# Mutating a minibinder against protein disulfide-isomerase

The target is a protein disulfide-isomerase from the plant group Pentapetalae, possibly a single domain of it.

Target sequence: MDGQVKPFIRSEPIPEVNNEPVKVVVTDSLQDMVFNSGKNVMLEFFAPWCGHCKQLAPILEEVAISFENDADVLIAKLDATVNDVPVDTFDVQGYPTLYFRSASGNLLSYEGDRTKNDIIDLFRRIGISLPKLTWPNQNLKSRKH

Starting binder sequence: GPLSPKERARLNLYYISISLKLLRRYEEQGDVARLRRLQEILARWQRGENEAFYREVRRMAAQ

A model of the two together, with the target as the first chain:
Amino acid sequence: MDGQVKPFIRSEPIPEVNNEPVKVVVTDSLQDMVFNSGKNVMLEFFAPWCGHCKQLAPILEEVAISFENDADVLIAKLDATVNDVPVDTFDVQGYPTLYFRSASGNLLSYEGDRTKNDIIDLFRRIGISLPKLTWPNQNLKSRKH
Amino acid sequence: GPLSPKERARLNLYYISISLKLLRRYEEQGDVARLRRLQEILARWQRGENEAFYREVRRMAAQ
């Protein structure tokens, strides 16, 4: 490599279409989609050849579908083999590596069970997407007639 | 010195893991008061109030 080329931070192109339940993040979109979005984010760092990543993919898709009507939640993935990762922020030593980042910017290395229920349980228990449990029970009142 | 973001993430893992264990214990016991208090403490973490969160988790875990 000659010394005439400006150093690049490697990123895939930002996808023109990003409509699947699990959103694709690339290095060039990290700032807008993760750090500055104001969302609560579960981010997977993966490799295309990784068997555990392939097993996790349908699980993350189910999680993303469970939150599809919550504009404050982002379930995302980044191919760490072709996108540079900010190494002061994320410690990616193997695949998959999962992080949760709160809307306020608080960062959590996610080491829990990688099941749909455990990931959703994290969101509920830390108060990010609580169910609305105070709604009146309509069935108790349907006997009026 | 100050913790890097990834060091902070590991410290948060430690305290969040304790919090999740306590939540499950209080749910199994039906301890509604402690459940509510721990949820309030977790809201501090959500707002980025890390040192207050750590202190309150330590206090609850000692009970």

All structures and effects on binding described here are computed predictions, not measurements.

## 1. N12D, I41V and N50F

In the starting binder, the first parent, Asn12 and Asn50 hydrogen-bond to target Asn106, and Asn12 also bonds to the backbone of target Leu107. Binder Ile41 makes no steady contact. Against the target, the mutant is predicted to perform far worse than the parent. It has no reliable pose. A charge at position 12, beside target Leu108, may be unfavorable, but the mutations cannot be separated.

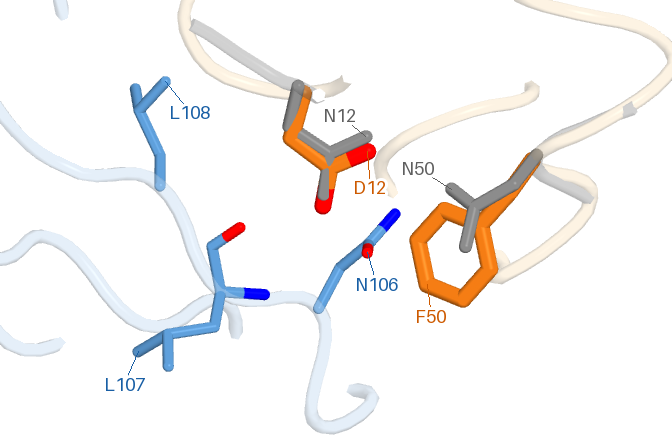
N12D and N50F on the parent's pose, with old side chains gray, new ones orange, and target Asn106, Leu107 and Leu108 blue. Only one of the repeated predictions is pictured each time, with dashes for its possible hydrogen bonds; the description keeps to bonds found in a majority of the models.

## 2. L23F, R24E, E27R and R47E

Binder Arg24 and Glu27 form salt bridges with target Asp121 and Arg125, respectively. Binder Leu23 rests against that arginine, and Arg47 grazes target Ser104. When these mutations enter the parent, predicted binding is greatly weakened. No dependable pose emerges, plausibly because both salt bridges become pairs of like charges.

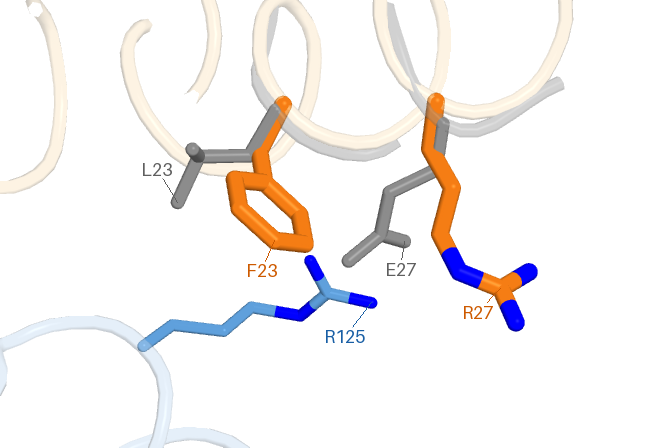
E27R and L23F beside target Arg125, on the parent's pose.

## 3. S4A, N12D, L20Y and N50S

Binder Ser4 brushes target Asp88, Leu20 lies against target Arg125, and both asparagines bond to target Asn106. This form is expected to perform far worse than the parent. Its placement is uncertain. N12D has now appeared in two weakened mutants, although the bulk of Tyr20 could also be responsible.

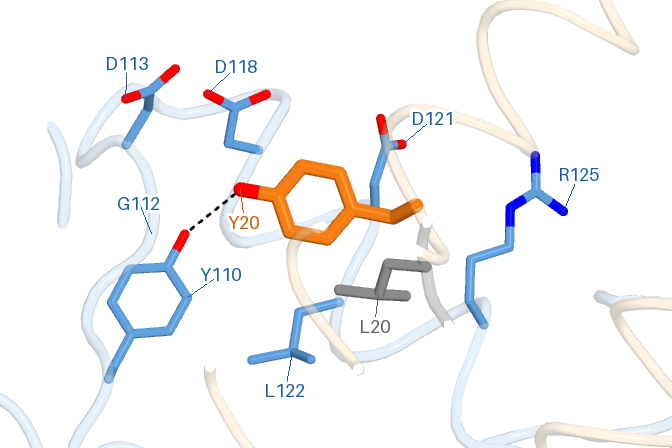
L20Y with target Asp118, Asp121, Leu122 and Arg125.

## 4. A9S, L13V, L20A and E27D

Binder Ala9 nestles against target Tyr99, Leu107 and Leu108, and Leu13 meets target Leu108, Ser109 and Glu111. Binder Leu20 and Glu27 engage target Arg125. The mutant's computed performance falls far below the parent's. It cannot be placed reliably. Serine may be too polar for its surroundings, while the shorter side chains may sacrifice packing and a salt bridge.

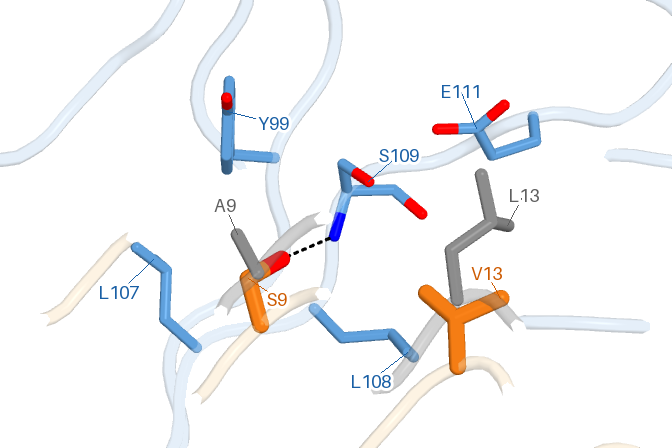
A9S and L13V with target Tyr99, Leu107, Leu108, Ser109 and Glu111.

## 5. S4R, P5V and R47W

Binder Pro5 sits against target Asp88 and Thr89, while Ser4 and Arg47 only skim the target. With these mutations, modelled binding is much weaker than the parent's. There is no trustworthy pose, so contacts cannot explain the loss.

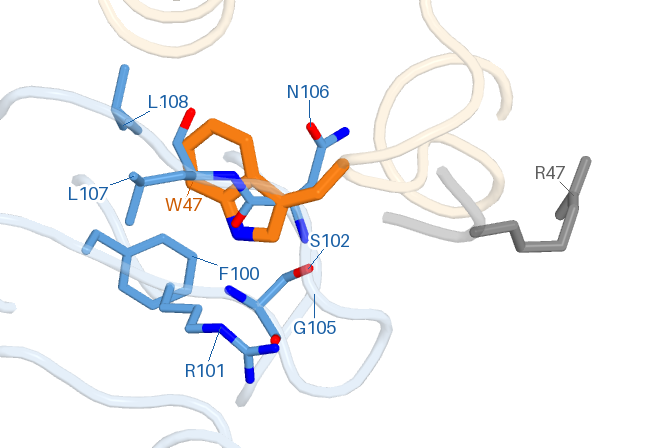
R47W on the parent's pose, with target Phe100, Ser102 and Asn106.

## 6. A9L, L20P and L23Y

Besides packing its methyl group against the target, binder Ala9 shares a backbone hydrogen bond with target Ser109. Binder Leu20 and Leu23 contact target Arg125. This form performs far worse than the parent in the prediction. No clear pose results. Leucine at position 9 may push the backbones apart, and proline, lacking an amide hydrogen, may disrupt the binder's first helix.

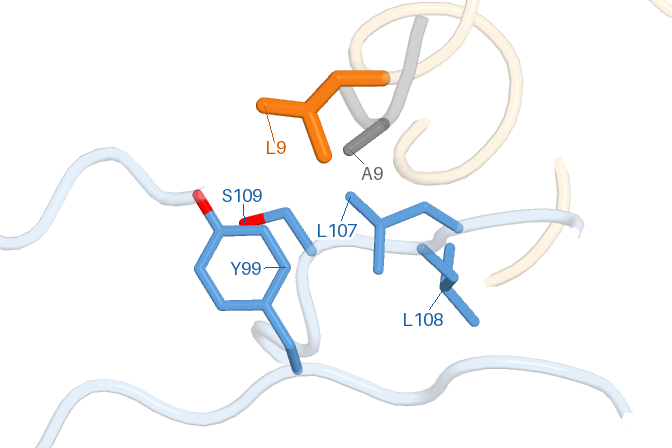
A9L on the parent's pose, with target Tyr99, Leu107, Leu108 and Ser109.

## 7. K6Y, E27D, L42F and N50I

Binder Lys6 hydrogen-bonds to the target loop backbone at Val87 and Asp88. Binder Glu27 pairs with target Arg125, Leu42 grazes target Arg125 and Ile126, and Asn50 bonds to target Asn106. The mutant is predicted to fare far worse than the parent. Its pose is unresolved. Tyrosine may fit the loop less well than flexible lysine, and aspartate may again be too short.

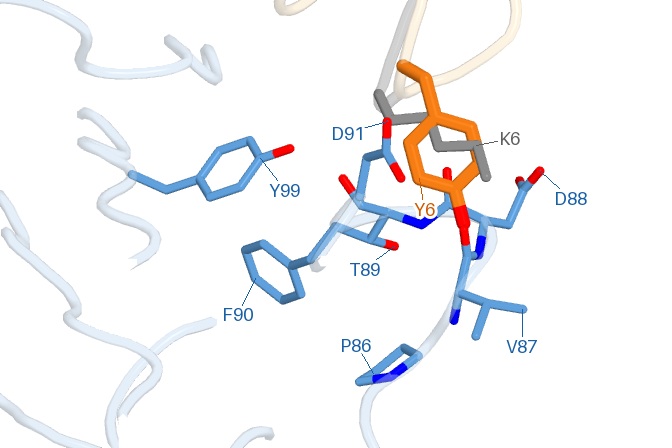
K6Y on the parent's pose, with target Val87, Asp88, Thr89 and Asp91.

## 8. R8P, N12Y, L42A and R47L

Binder Asn12 bonds to the target strand at Asn106 and Leu107, whereas binder Arg8, Leu42 and Arg47 make only glancing contacts. Introducing these mutations into the parent sharply weakens predicted binding. No reliable arrangement is found. Proline may distort the first helix, and tyrosine is probably too large to reproduce asparagine's backbone bond.

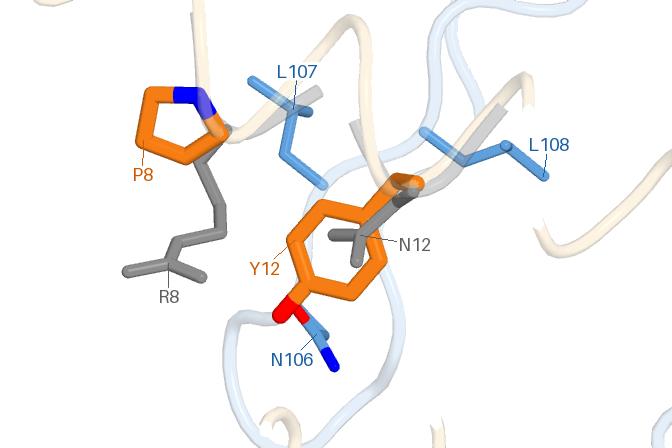
N12Y and R8P on the parent's pose, with target Asn106, Leu107 and Leu108.

## 9. L13V, I18R, V32E and I41V

Of these binder residues, only Leu13 steadily touches the target, at Leu108, Ser109 and Glu111. This form is computed to perform far worse than the parent. Binder Val13 no longer reaches target Glu111, and Lys6 loses its packing against target Thr89. Such small changes hardly explain the result. Valine's low helix propensity or the new charges may unsettle the binder itself.

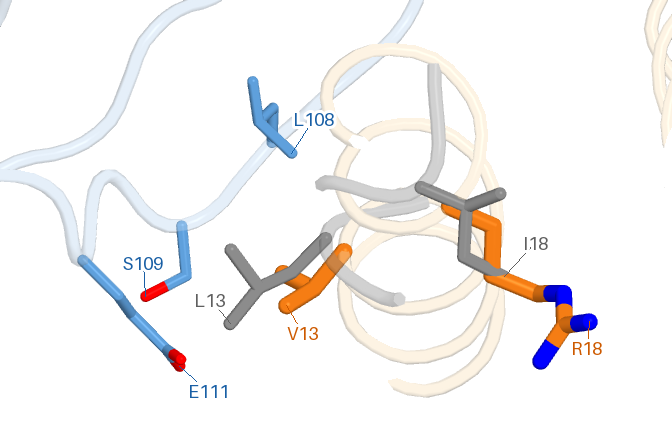
L13V and I18R with target Leu108, Ser109 and Glu111.

## 10. K6R, L23Q and R24Y

Binder Lys6 holds the target loop around Asp88, Leu23 leans on target Arg125, and Arg24 pairs with target Asp121. The mutant is expected to do far worse than the parent. Its position on the target is uncertain. K6R preserves charge, so the loss of a salt bridge at position 24 or of nonpolar packing at 23 seems a likelier cause.

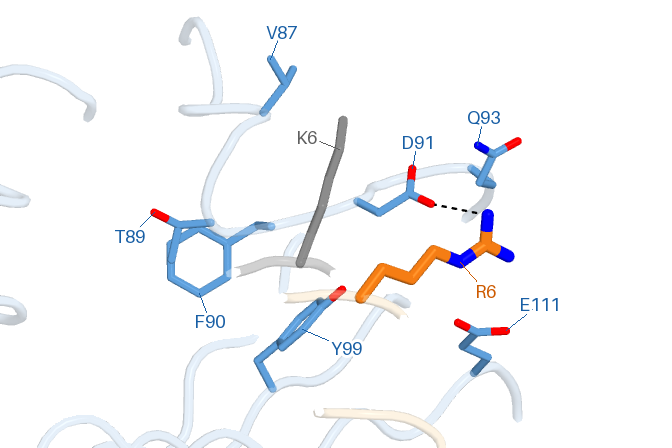
K6R with target Val87, Thr89, Phe90 and Asp91.

## 11. N12V, L42E, Q46Y and N50Y

Binder Asn12 and Asn50 bond to target Asn106, Gln46 bonds to target Ser104 and Ile126, and Leu42 brushes that isoleucine. When the parent receives these mutations, computed binding drops steeply. No pose can be trusted. Valine cannot form side-chain hydrogen bonds, and glutamate may be poorly suited to a place beside isoleucine.

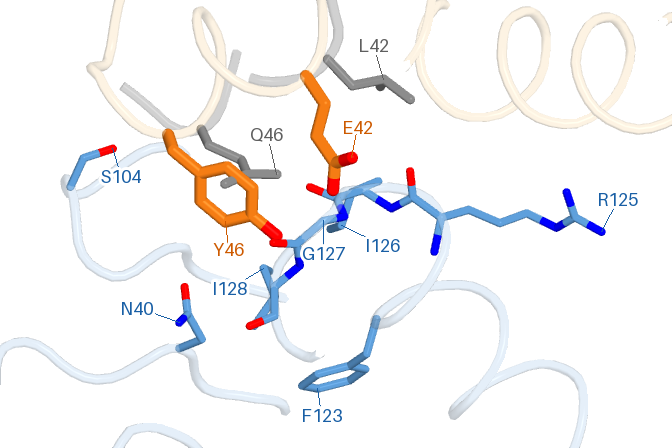
Q46Y and L42E on the parent's pose, with target Ser104, Arg125 and Ile126.

## 12. P5A, R8M, L20P and E27R

Binder Pro5 contacts target Asp88 and Thr89, Arg8 skims target Asn106 and Leu107, and Leu20 and Glu27 engage target Arg125. This form is predicted to perform far worse than the parent. It adopts a different pose, with Pro20 against target Asp118 and the other new residues out of steady contact. A distorted helix and repulsion between binder Arg27 and target Arg125 could both disfavor the original arrangement.

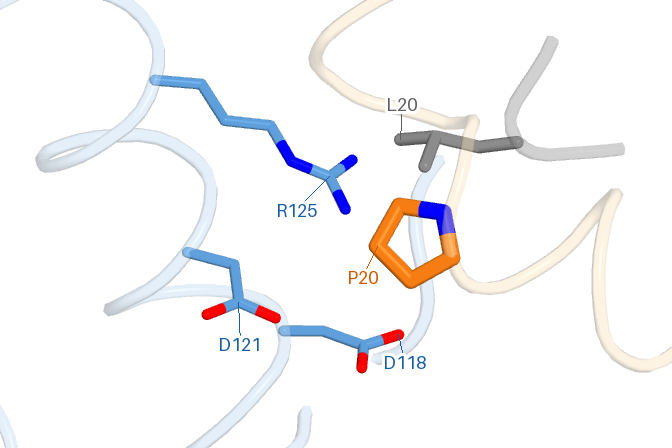
L20P with target Asp118, Asp121 and Arg125, the parent overlaid on the mutant's pose.

## 13. P5N, L23D, R24H and W45M

Binder Trp45 lies against target Phe100, Asn106 and Leu108. Binder Pro5 meets the target loop at Asp88, while Leu23 and Arg24 meet target Arg125 and Asp121. The modelled mutant performs far worse than the parent. It lacks a dependable pose. Removing the aromatic ring could contribute, as could replacing a salt-bridging arginine with mostly uncharged histidine.

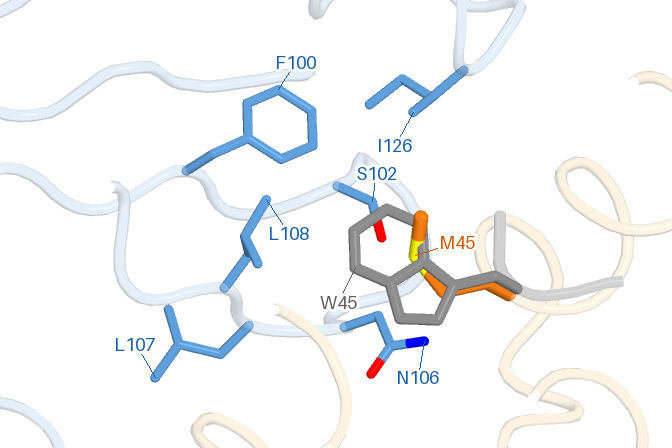
W45M on the parent's pose, with target Phe100, Asn106, Leu108 and Ile126.

## 14. L13G, Q39Y and W45F

Binder Leu13 contacts target Leu108, Ser109 and Glu111, Trp45 contacts target Phe100, Asn106 and Leu108, and Gln39 has no steady partner. When these mutations are introduced, predicted binding improves, and this mutant becomes the parent.

The pose shifts. Binder Tyr39 hydrogen-bonds to target Arg125 and meets target Leu133. Binder Phe45 keeps the backbone bond to target Asn106 and reaches target Ile126, while Gly13 only skims leucine's former partners. Binder Ile16 also gains target Ile126, and Arg24 gains a salt bridge to target Asp118. Binder Pro5 loses target Thr89, and Asn12 loses its bond to target Asn106. Smaller residues at 13 and 45 may let the binder settle differently as tyrosine extends the interface, but no single mutation can be credited.

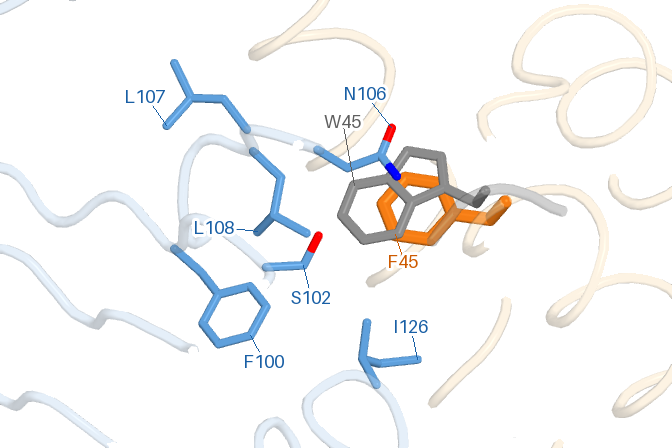
W45F with target Phe100, Asn106, Leu108 and Ile126.

## 15. G13V, Y39Q, R44L and F45W

Binder Gly13 lies near target Leu108, Tyr39 engages target Arg125 and Leu133, and Phe45 meets target Asn106 and Ile126. Binder Arg44 has no steady contact. This form is computed to perform far worse than the parent.

Binder Val13 and Trp45 both pack against target Leu108 and its neighbors, while Gln39 touches target Leu130 without bonding to the arginine. Binder Asn12 regains its bond to target Asn106, but Lys6 loses its backbone bond to target Asp88, and Arg24 its bridge to target Asp121. Extra local bulk may therefore cost polar contacts elsewhere.

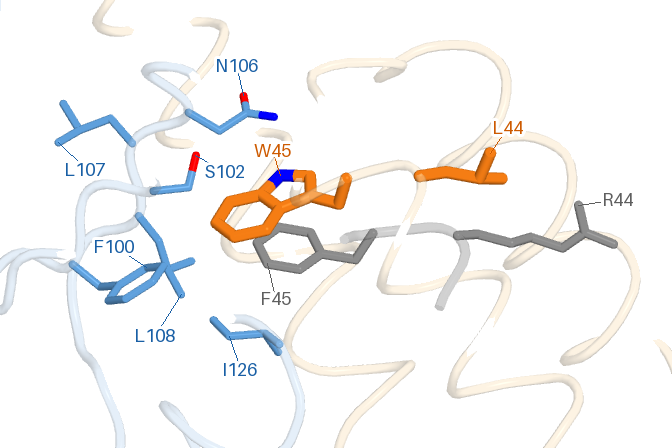
F45W and R44L with target Phe100, Asn106, Leu108 and Ile126.

## 16. L38M, L42M, Q46N and N50F

In the parent, Leu42 rests on target Ile126, Gln46 bonds to target Ser104 and Ile126, and Asn50 bonds to target Asn106. Binder Leu38 has no steady partner. The mutant is predicted to perform better than the parent and replaces it.

Binder Met38 stays out of steady contact, and Met42 retains target Ile126. Target Asn106 now bonds to the backbone of binder Asn46 and supports binder Phe50. Binder Tyr39 adds packing against target Arg125, and Phe45 against target Leu108, suggesting a snugger second helix. N50F also appeared in mutant 1, so a mutation from a weakened combination can still belong in an improved one.

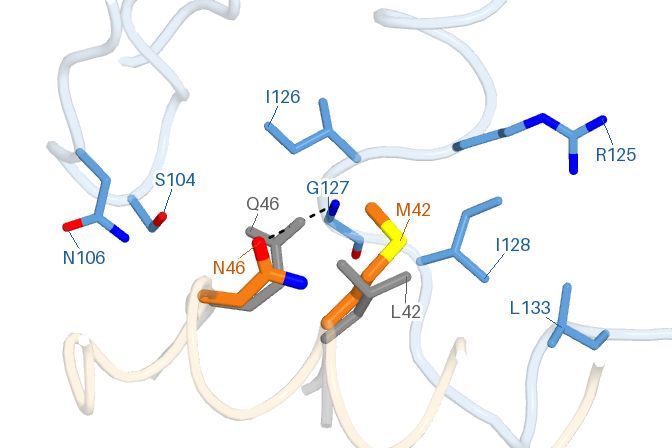
Q46N and L42M with target Ser104, Asn106, Arg125 and Ile126.

## 17. K6I, G13A, L23F and F50I

Binder Lys6 bonds to target Val87 and Asp88, Gly13 skims the target around Leu108, Leu23 meets target Arg125, and Phe50 covers target Asn106. With these mutations, predicted binding is greatly weakened, and the parent is retained.

The pose shifts, leaving binder Ile6, Ala13 and Ile50 without steady contacts. Binder Phe23 and Tyr39 reach target Pro136, but Ala9, Leu20 and Arg24 lose target Tyr99, Leu122 and Asp121, respectively. Losing the lysine anchor or adding a methyl group at position 13 may displace the first helix.

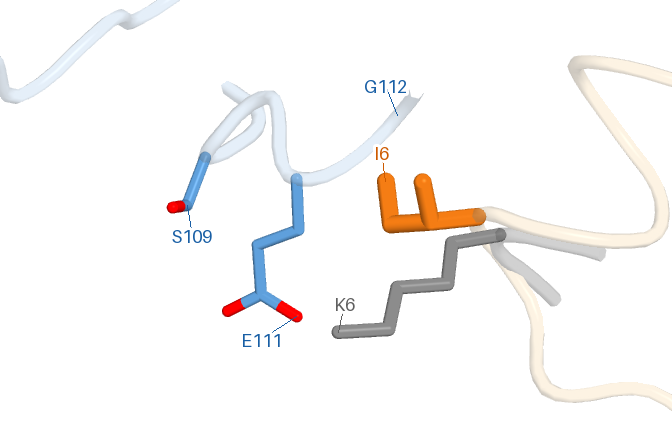
K6I with target Ser109, Glu111 and Gly112, the parent overlaid on the mutant's pose.

## What the target wants from a binder

The best design is mutant 16, which carries L13G, L38M, Q39Y, L42M, W45F, Q46N and N50F. It is predicted to bind far better than the starting binder, with a confidently modelled interface.

Final binder sequence: GPLSPKERARLNGYYISISLKLLRRYEEQGDVARLRRMYEIMARFNRGEFEAFYREVRRMAAQ

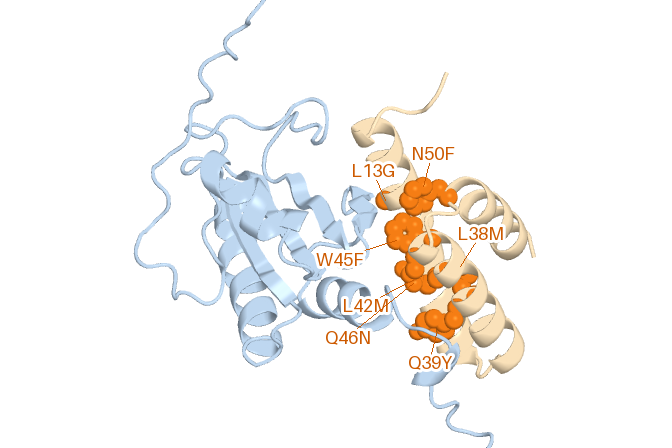
The final complex, with the target pale blue, the binder pale orange, and side chains that differ from the start as orange spheres.

Along the binder's first helix, the predictions favor Lys6 and Arg10 facing the acidic target loop containing Asp88 and Asp91. The target strand from Leu107 to Ser109 suits the binder's small Ala9 and Gly13, hydrogen-bonding Asn12 and nonpolar Ile16. Binder Leu20 and Leu23 cushion target Arg125, while complementary charges link binder Glu27 to that arginine and binder Arg24 to target Asp118 and Asp121.

On the remaining helices, they favor Tyr39, whose ring and hydroxyl group suit both target Arg125 and the nonpolar target residues Ile128, Leu130 and Leu133. Hydrophobic binder Met42 and Phe45 cover target Ile126. The binder backbone at 45 and 46 bonds to target Asn106, with binder Phe50 alongside, and binder Leu35 and Arg36 meet target Trp135.

The predictions disfavor combinations that put proline at binder position 8 or 20, remove or reverse the charges at 24 and 27, replace Lys6 or Asn12, or add bulk at 9 and 13. Because every mutant combines several mutations, each positional preference remains an inference.